# Designing a minibinder for an OmpR family response regulator

The target is a DNA-binding response regulator of the OmpR family from Sphingobacteriaceae.

Target sequence: MKRILVIEDDQDIADIVEYALTEKYMVQTQTDNNLILNSIENFTPDLIMLDNQLGQKNAPEIIKQIKSVDAYKNIPFVLFSGHHDIKRIAIEIDADAYLAKPFSLVDLYSCIDLVLTDCA

Starting binder: SEEELKKELLELLRKLEEEFGSREALAAFLAEEKKEGKSISEAADELEKRIGESSPRLRFLIKYVLWWFWGEAEKGKSAEEIFEILEKEFQ

All structures and binding outcomes here are computed predictions, not experimental measurements.

## The acidic patch and the Leu105 surface

The first variant changes binder Lys63→Glu. This helix 4 lysine forms salt bridges with the target's Asp12 and Asp15 and rests against its Ile16. The variant is predicted to bind more weakly than its parent, the starting design. Glu63 still reaches Ile16 but puts negative charge beside Asp12, so repulsion probably replaces attraction. Binder Ser41 also loses a hydrogen bond to Asp12.

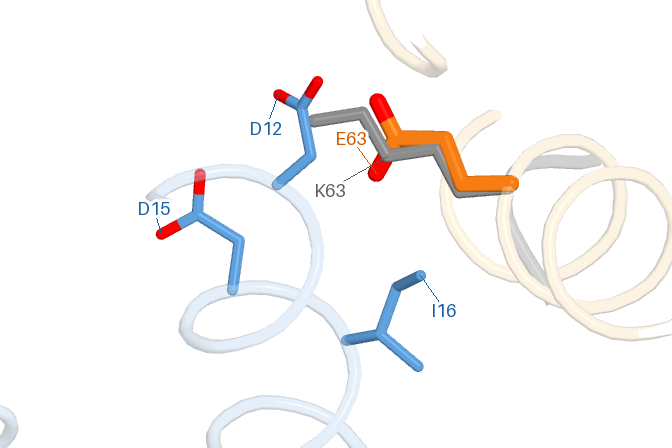
Lys63→Glu beside target Asp12, Asp15 and Ile16, with the old side chain gray, the new one orange and target residues blue. Each close-up shows one of several predicted models, with close polar atoms joined by dashes; the text counts only contacts that most of the models share.

Lys63→Gln puts an uncharged amide in place of the same salt-bridging lysine. This edit is predicted to be deleterious. Gln63 keeps the contact with target Ile16 but forms no salt bridges, suggesting that the positive charge itself matters.

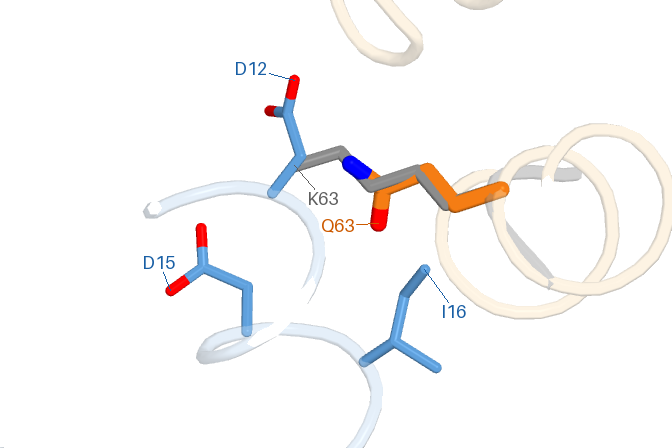
Lys63→Gln with target Asp12, Asp15 and Ile16.

In binder helix 1, Lys6→Met replaces a residue that only grazes target Val106. Tighter binding is predicted, and this variant becomes the parent. Met6 lies against target Leu105, a nonpolar surface that plausibly suits methionine. Binder Glu2 also shifts from target Val106 to Tyr109, and binder Tyr64 gains a hydrogen bond to the target's Phe103 backbone.

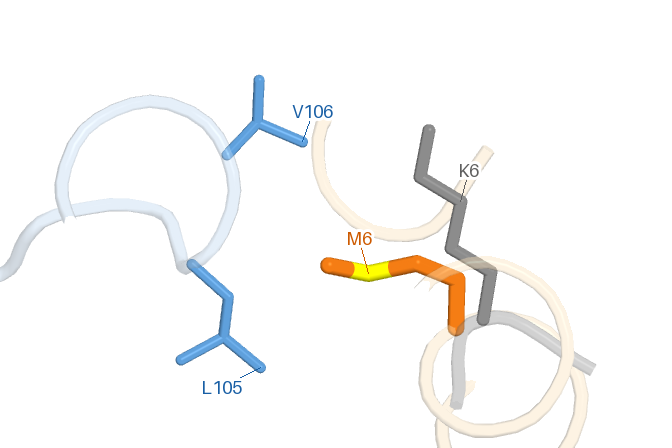
Lys6→Met with target Leu105 and Val106.

Next comes Tyr64→Gln in helix 4, where the tyrosine sits against target Leu105 and hydrogen-bonds to the backbone of Phe103 and Leu105. The edit is predicted to be very harmful. No reliable bound arrangement emerges. Glutamine can hydrogen-bond, but presumably lacks the reach and flat surface of tyrosine.

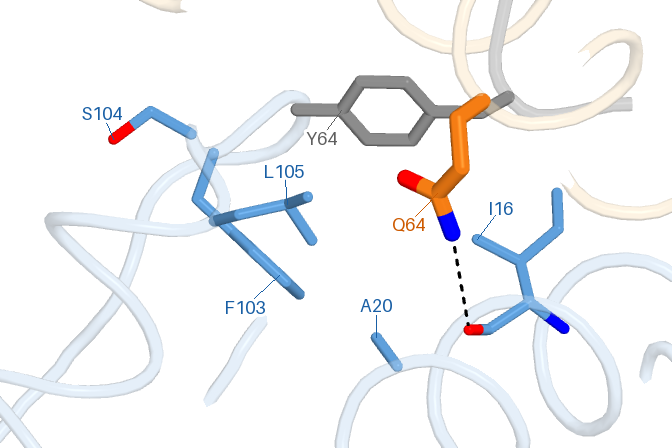
Tyr64→Gln with target Ile16, Ala20, Phe103, Ser104 and Leu105.

One variant combines Ser1→Arg, Phe60→Arg and Lys75→Leu. Binder Ser1 brushes target Glu23, Phe60 covers target Ile16, Tyr19 and Ala20, and Lys75 hydrogen-bonds to the target's Lys101 backbone. Predicted binding is far weaker, and the complex cannot be modelled with confidence. Arginine on Phe60's nonpolar patch is a likely culprit, though the edits are not separated.

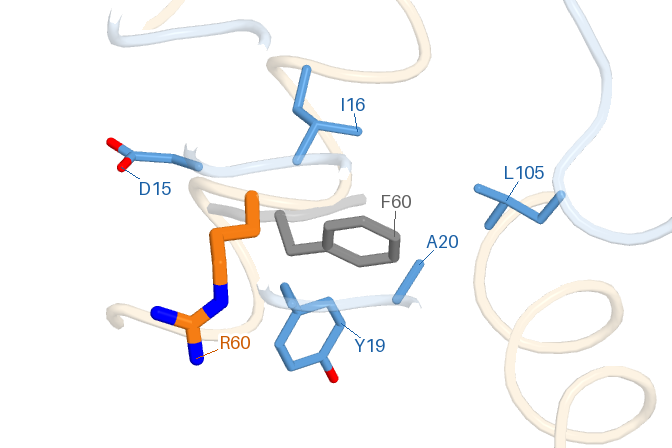
Phe60→Arg with target Asp15, Ile16, Tyr19, Ala20 and Leu105.

Lys63→Tyr swaps the partner of target Asp12 and Asp15 for an aromatic ring. This variant is predicted to bind much more weakly. Tyr63 touches target Asp12 and Ile16 without salt bridges, and binder Ile40 and Ser41 in helix 3 each lose a hydrogen bond to Asp12. The ring may crowd that network as well as removing the charge.

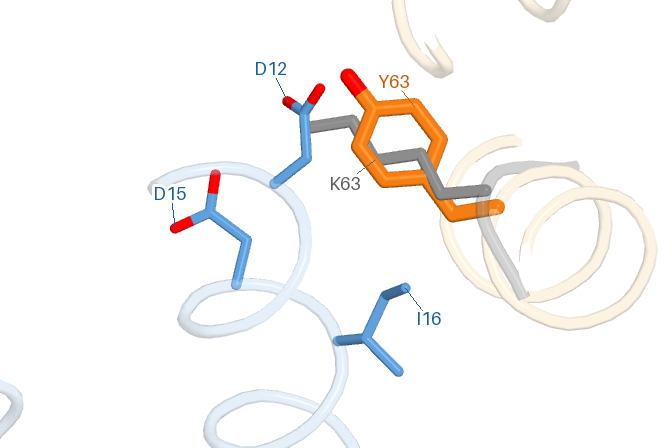
Lys63→Tyr with target Asp12, Asp15 and Ile16.

Tyr64→Trp enlarges the ring that bonds to the target's Phe103 and Leu105 backbone. The prediction is strongly deleterious. Trp64 contacts target Ile16, Ser104 and Leu105 but makes neither hydrogen bond, and binder Ile40 loses its bond to target Asp12. Extra surface apparently cannot replace a well-placed hydroxyl.

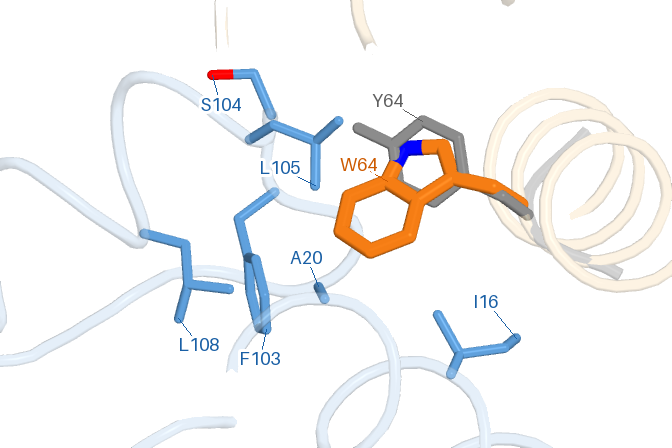
Tyr64→Trp with target Ile16, Ala20, Phe103, Ser104, Leu105 and Leu108.

Tyr64→Leu puts an aliphatic side chain where the tyrosine meets target Leu105 and the neighbouring backbone. Binding is expected to be far weaker. Leu64 still touches Leu105, but the hydrogen bonds disappear and binder Met6 loses hold of Leu105. Together, these substitutions suggest that the site needs both ring and hydroxyl.

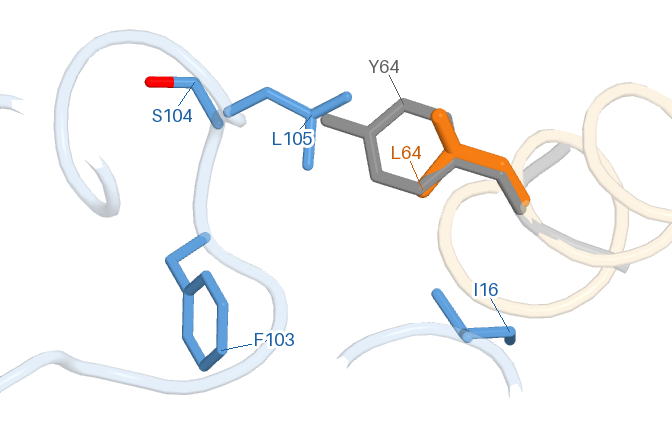
Tyr64→Leu with target Ile16, Phe103, Ser104 and Leu105.

## The rim and the Tyr19 patch

Met6→Tyr, Ser41→Val and Glu72→Pro arrive together. In the parent, Met6 contacts target Leu105, Ser41 hydrogen-bonds to target Asp12, and Glu72 skims target Pro102. The set is predicted to be severely harmful, leaving no trustworthy model of the complex. Valine lacks serine's hydroxyl, proline could disrupt helix 4, and tyrosine may be too bulky, but the blame cannot be assigned.

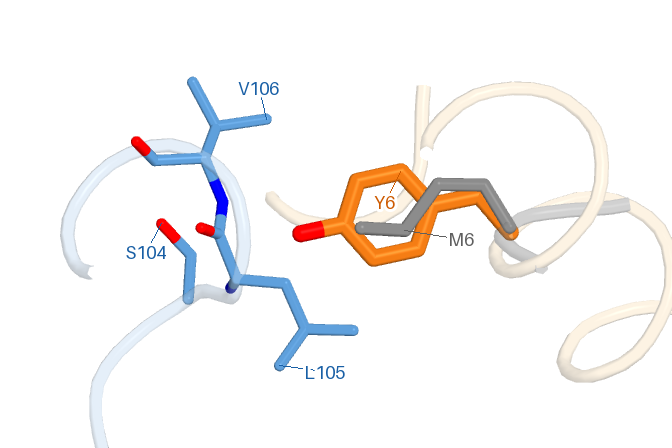
Met6→Tyr laid onto the parent's pose, with target Ser104, Leu105 and Val106.

Pro56→Ala alters a binder helix 4 residue in marginal contact with target Tyr19. It is predicted to be neutral, and the parent stays. Ala56 is equally peripheral, so little is probably gained or lost.

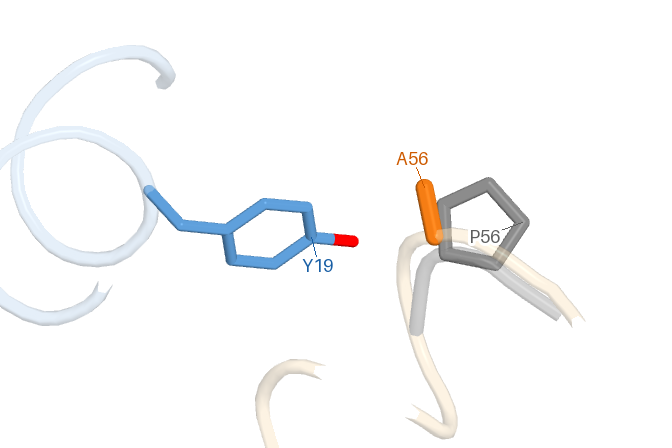
Pro56→Ala with target Tyr19.

The next variant carries Arg57→Glu, Phe60→Leu and Glu72→Gln. Binder Arg57 and Glu72 lightly touch target Tyr19 and Pro102 respectively, while Phe60 spans target Ile16, Tyr19 and Ala20. It is predicted to bind far more weakly. Glu57 and Gln72 sit closer against their neighbours, but Leu60 contacts Asp15 and Tyr19, leaving Ile16 and Ala20. Binder Lys63 loses its bridge to target Asp15, Ile40 and Ser41 lose backbone bonds to target Asp12, and binder Glu4 approaches the like-charged target Glu23. The whole binder seems to shift, though no single edit is isolated.

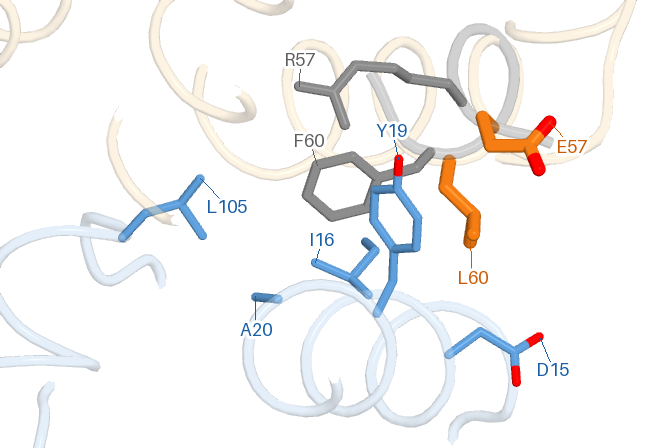
Phe60→Leu and Arg57→Glu with target Asp15, Ile16, Tyr19, Ala20 and Leu105.

## Helix 1 and the aromatic face of helix 4

Glu2→Ile, Met6→Lys and Trp67→Phe form another variant. Binder Glu2 pairs with target Lys24 and touches Tyr109, Met6 meets target Leu105, and Trp67 nestles among target Ile13, Ile16, Lys101, Pro102 and Phe103. The combination is predicted to be harmless but no improvement, so it is not kept. Phe67 retains the tryptophan's partners, Ile2 reaches target Leu105 and Val106, and binder Glu89 gains a hydrogen bond to target Ser104. Lys6 again only grazes Val106, so Ile2 may be compensating for the missing methionine.

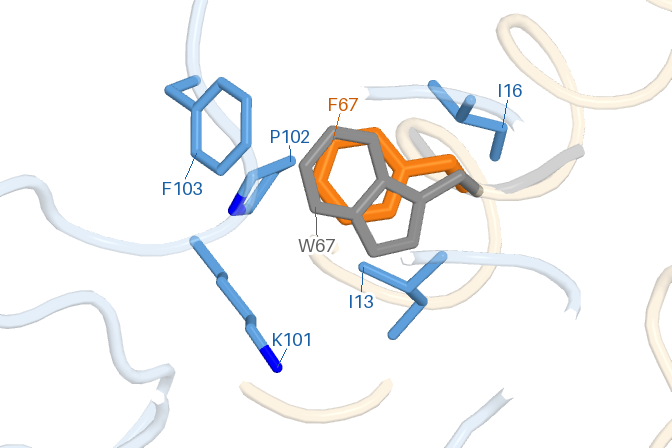
Trp67→Phe with target Ile13, Ile16, Lys101, Pro102 and Phe103.

Another set is Phe60→Tyr, Trp68→His and Glu72→Asp. Phe60 covers target Ile16, Tyr19 and Ala20, and Glu72 brushes target Pro102. Trp68 lies along the target's Pro102, Phe103 and Ser104, hydrogen-bonding to the Phe103 backbone. Much weaker binding is predicted. Tyr60 loses Ala20, His68 keeps the hydrogen bond but loses Ser104, and Asp72 rests on Pro102. Binder Leu5 also leaves target Leu105, and Tyr64 loses its Phe103 bond. Several small losses may be adding up.

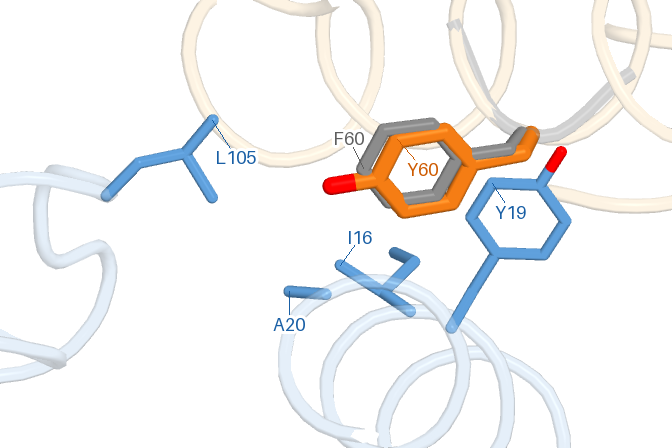
Phe60→Tyr with target Ile16, Tyr19, Ala20 and Leu105.

Leu5→Phe, Met6→Leu and Lys75→Glu change both binder residues of helix 1 that lie against target Leu105, plus the lysine bonded to the target's Lys101 backbone. Together they are predicted to be deleterious. Phe5 holds Leu105, but neither Leu6 nor Glu75 keeps a stable contact. Binder Tyr64 and Trp68 lose their bonds to the target's Leu105 and Phe103 backbone respectively. Loosening along this loop may explain the result.

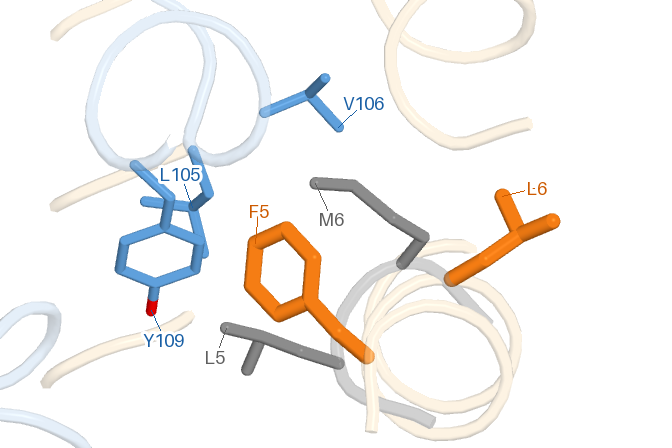
Leu5→Phe and Met6→Leu with target Leu105, Val106 and Tyr109.

Phe60→Tyr alone adds a hydroxyl to the ring covering target Ile16, Tyr19 and Ala20. The variant is predicted to bind more weakly. Tyr60 again loses Ala20, perhaps because the hydroxyl fits poorly against that nonpolar spot. The drop is smaller than when His68 and Asp72 accompany it, so that pair likely adds its own cost.

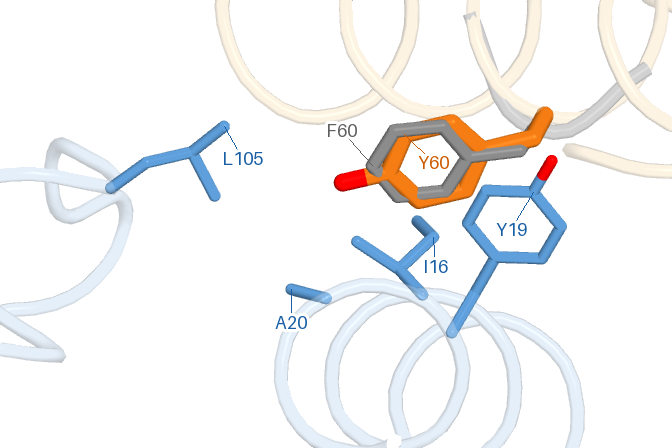
Phe60→Tyr as a single edit, with target Ile16, Tyr19, Ala20 and Leu105.

## Around Asp12 and the Pro102 loop

Ser39→Arg, Arg57→Gln and Lys63→Leu are made together. Binder Ser39, in a loop, skims target Asp12, Arg57 skims target Tyr19, and Lys63 bridges target Asp12 and Asp15. The variant is predicted to be harmful. Arg39 forms a new salt bridge to Asp12 and Gln57 stays peripheral, but Leu63 keeps only target Ile16, and binder Ile40 loses its bond to Asp12. A charge supplied from the loop apparently does not make up for Lys63.

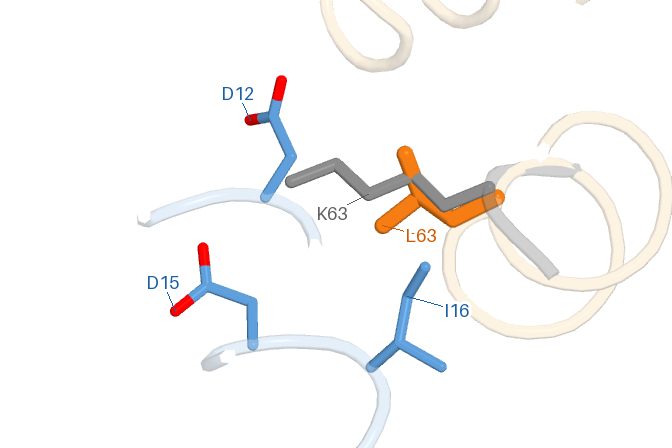
Lys63→Leu with target Asp12, Asp15 and Ile16.

Glu2→Leu, Leu5→Met and Trp68→Gln span helices 1 and 4. Binder Glu2 contacts target Lys24 and Tyr109, Leu5 touches target Leu105, and Trp68 lines the target loop from Pro102 to Ser104, bonding to the Phe103 backbone. This variant is predicted to bind more tightly, and its edits are kept. Leu2 settles against target Leu105 and Val106, while Met5 makes only glancing contacts. Gln68 preserves the Pro102 contact and the Phe103 hydrogen bond. Binder Met6 moves to Val106 and Tyr64 loses its Phe103 bond, while Ser1 gains a backbone hydrogen bond and Arg57 a salt bridge, both to target Glu23. Better nonpolar coverage by helix 1 is a plausible reason, but the credit belongs to the set.

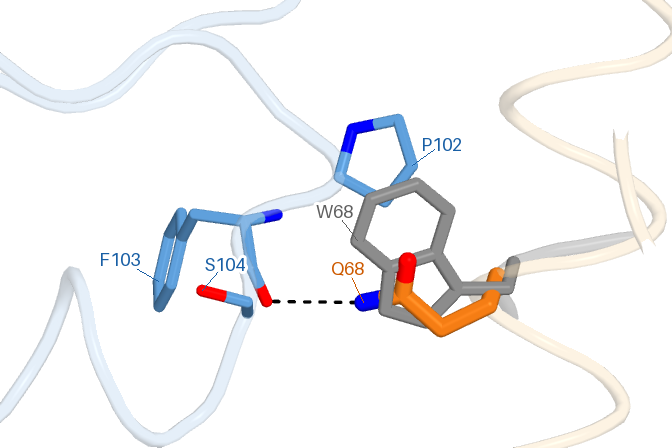
Trp68→Gln with target Pro102, Phe103 and Ser104.

## What the target wants

That last variant is the best overall. It carries Glu2→Leu, Leu5→Met, Lys6→Met and Trp68→Gln, and is predicted to bind more tightly than the starting design, with a confidently modelled interface.

Final binder: SLEEMMKELLELLRKLEEEFGSREALAAFLAEEKKEGKSISEAADELEKRIGESSPRLRFLIKYVLWQFWGEAEKGKSAEEIFEILEKEFQ

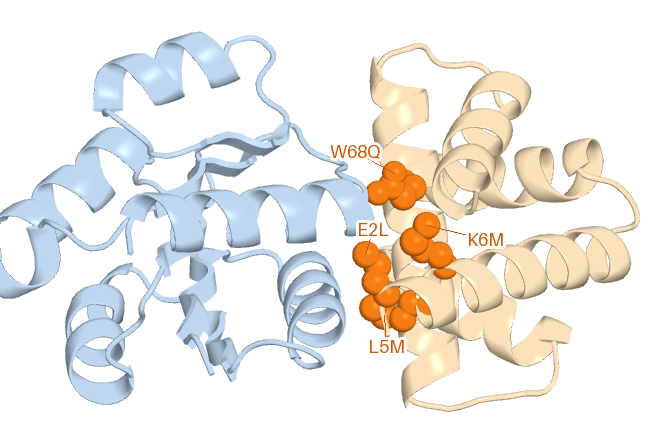
The final complex, with the target pale blue, the binder pale orange and side chains that differ from the start as orange spheres.

The predictions favor a binder anchored by helix 4. Position 63 needs a positive charge, here lysine, facing target Asp12 and Asp15, with binder Ser41 hydrogen-bonding to Asp12 nearby. Position 64 needs tyrosine to touch target Leu105 and bond to its backbone. Phenylalanine suits position 60, over target Ile16, Tyr19 and Ala20.

An aromatic ring at binder position 67 fills the site between target Ile13, Ile16 and the Pro102 loop, and phenylalanine is tolerated there in combination. Position 68 can be smaller than tryptophan. Glutamine keeps the bond to the target's Phe103 backbone, although histidine's unfavorable set shows that this bond is no guarantee. In helix 1, the predictions favor nonpolar side chains at positions 2 and 6 against target Leu105 and Val106. Binder Arg57, Lys75 and Glu89 supply polar contacts at the edges, with target Glu23, Lys101 and Ser104 respectively, though none is tested alone.

The predictions argue against acidic or uncharged residues at binder position 63, against replacing Tyr64 even with a larger ring, and against adding a hydroxyl or charge at position 60.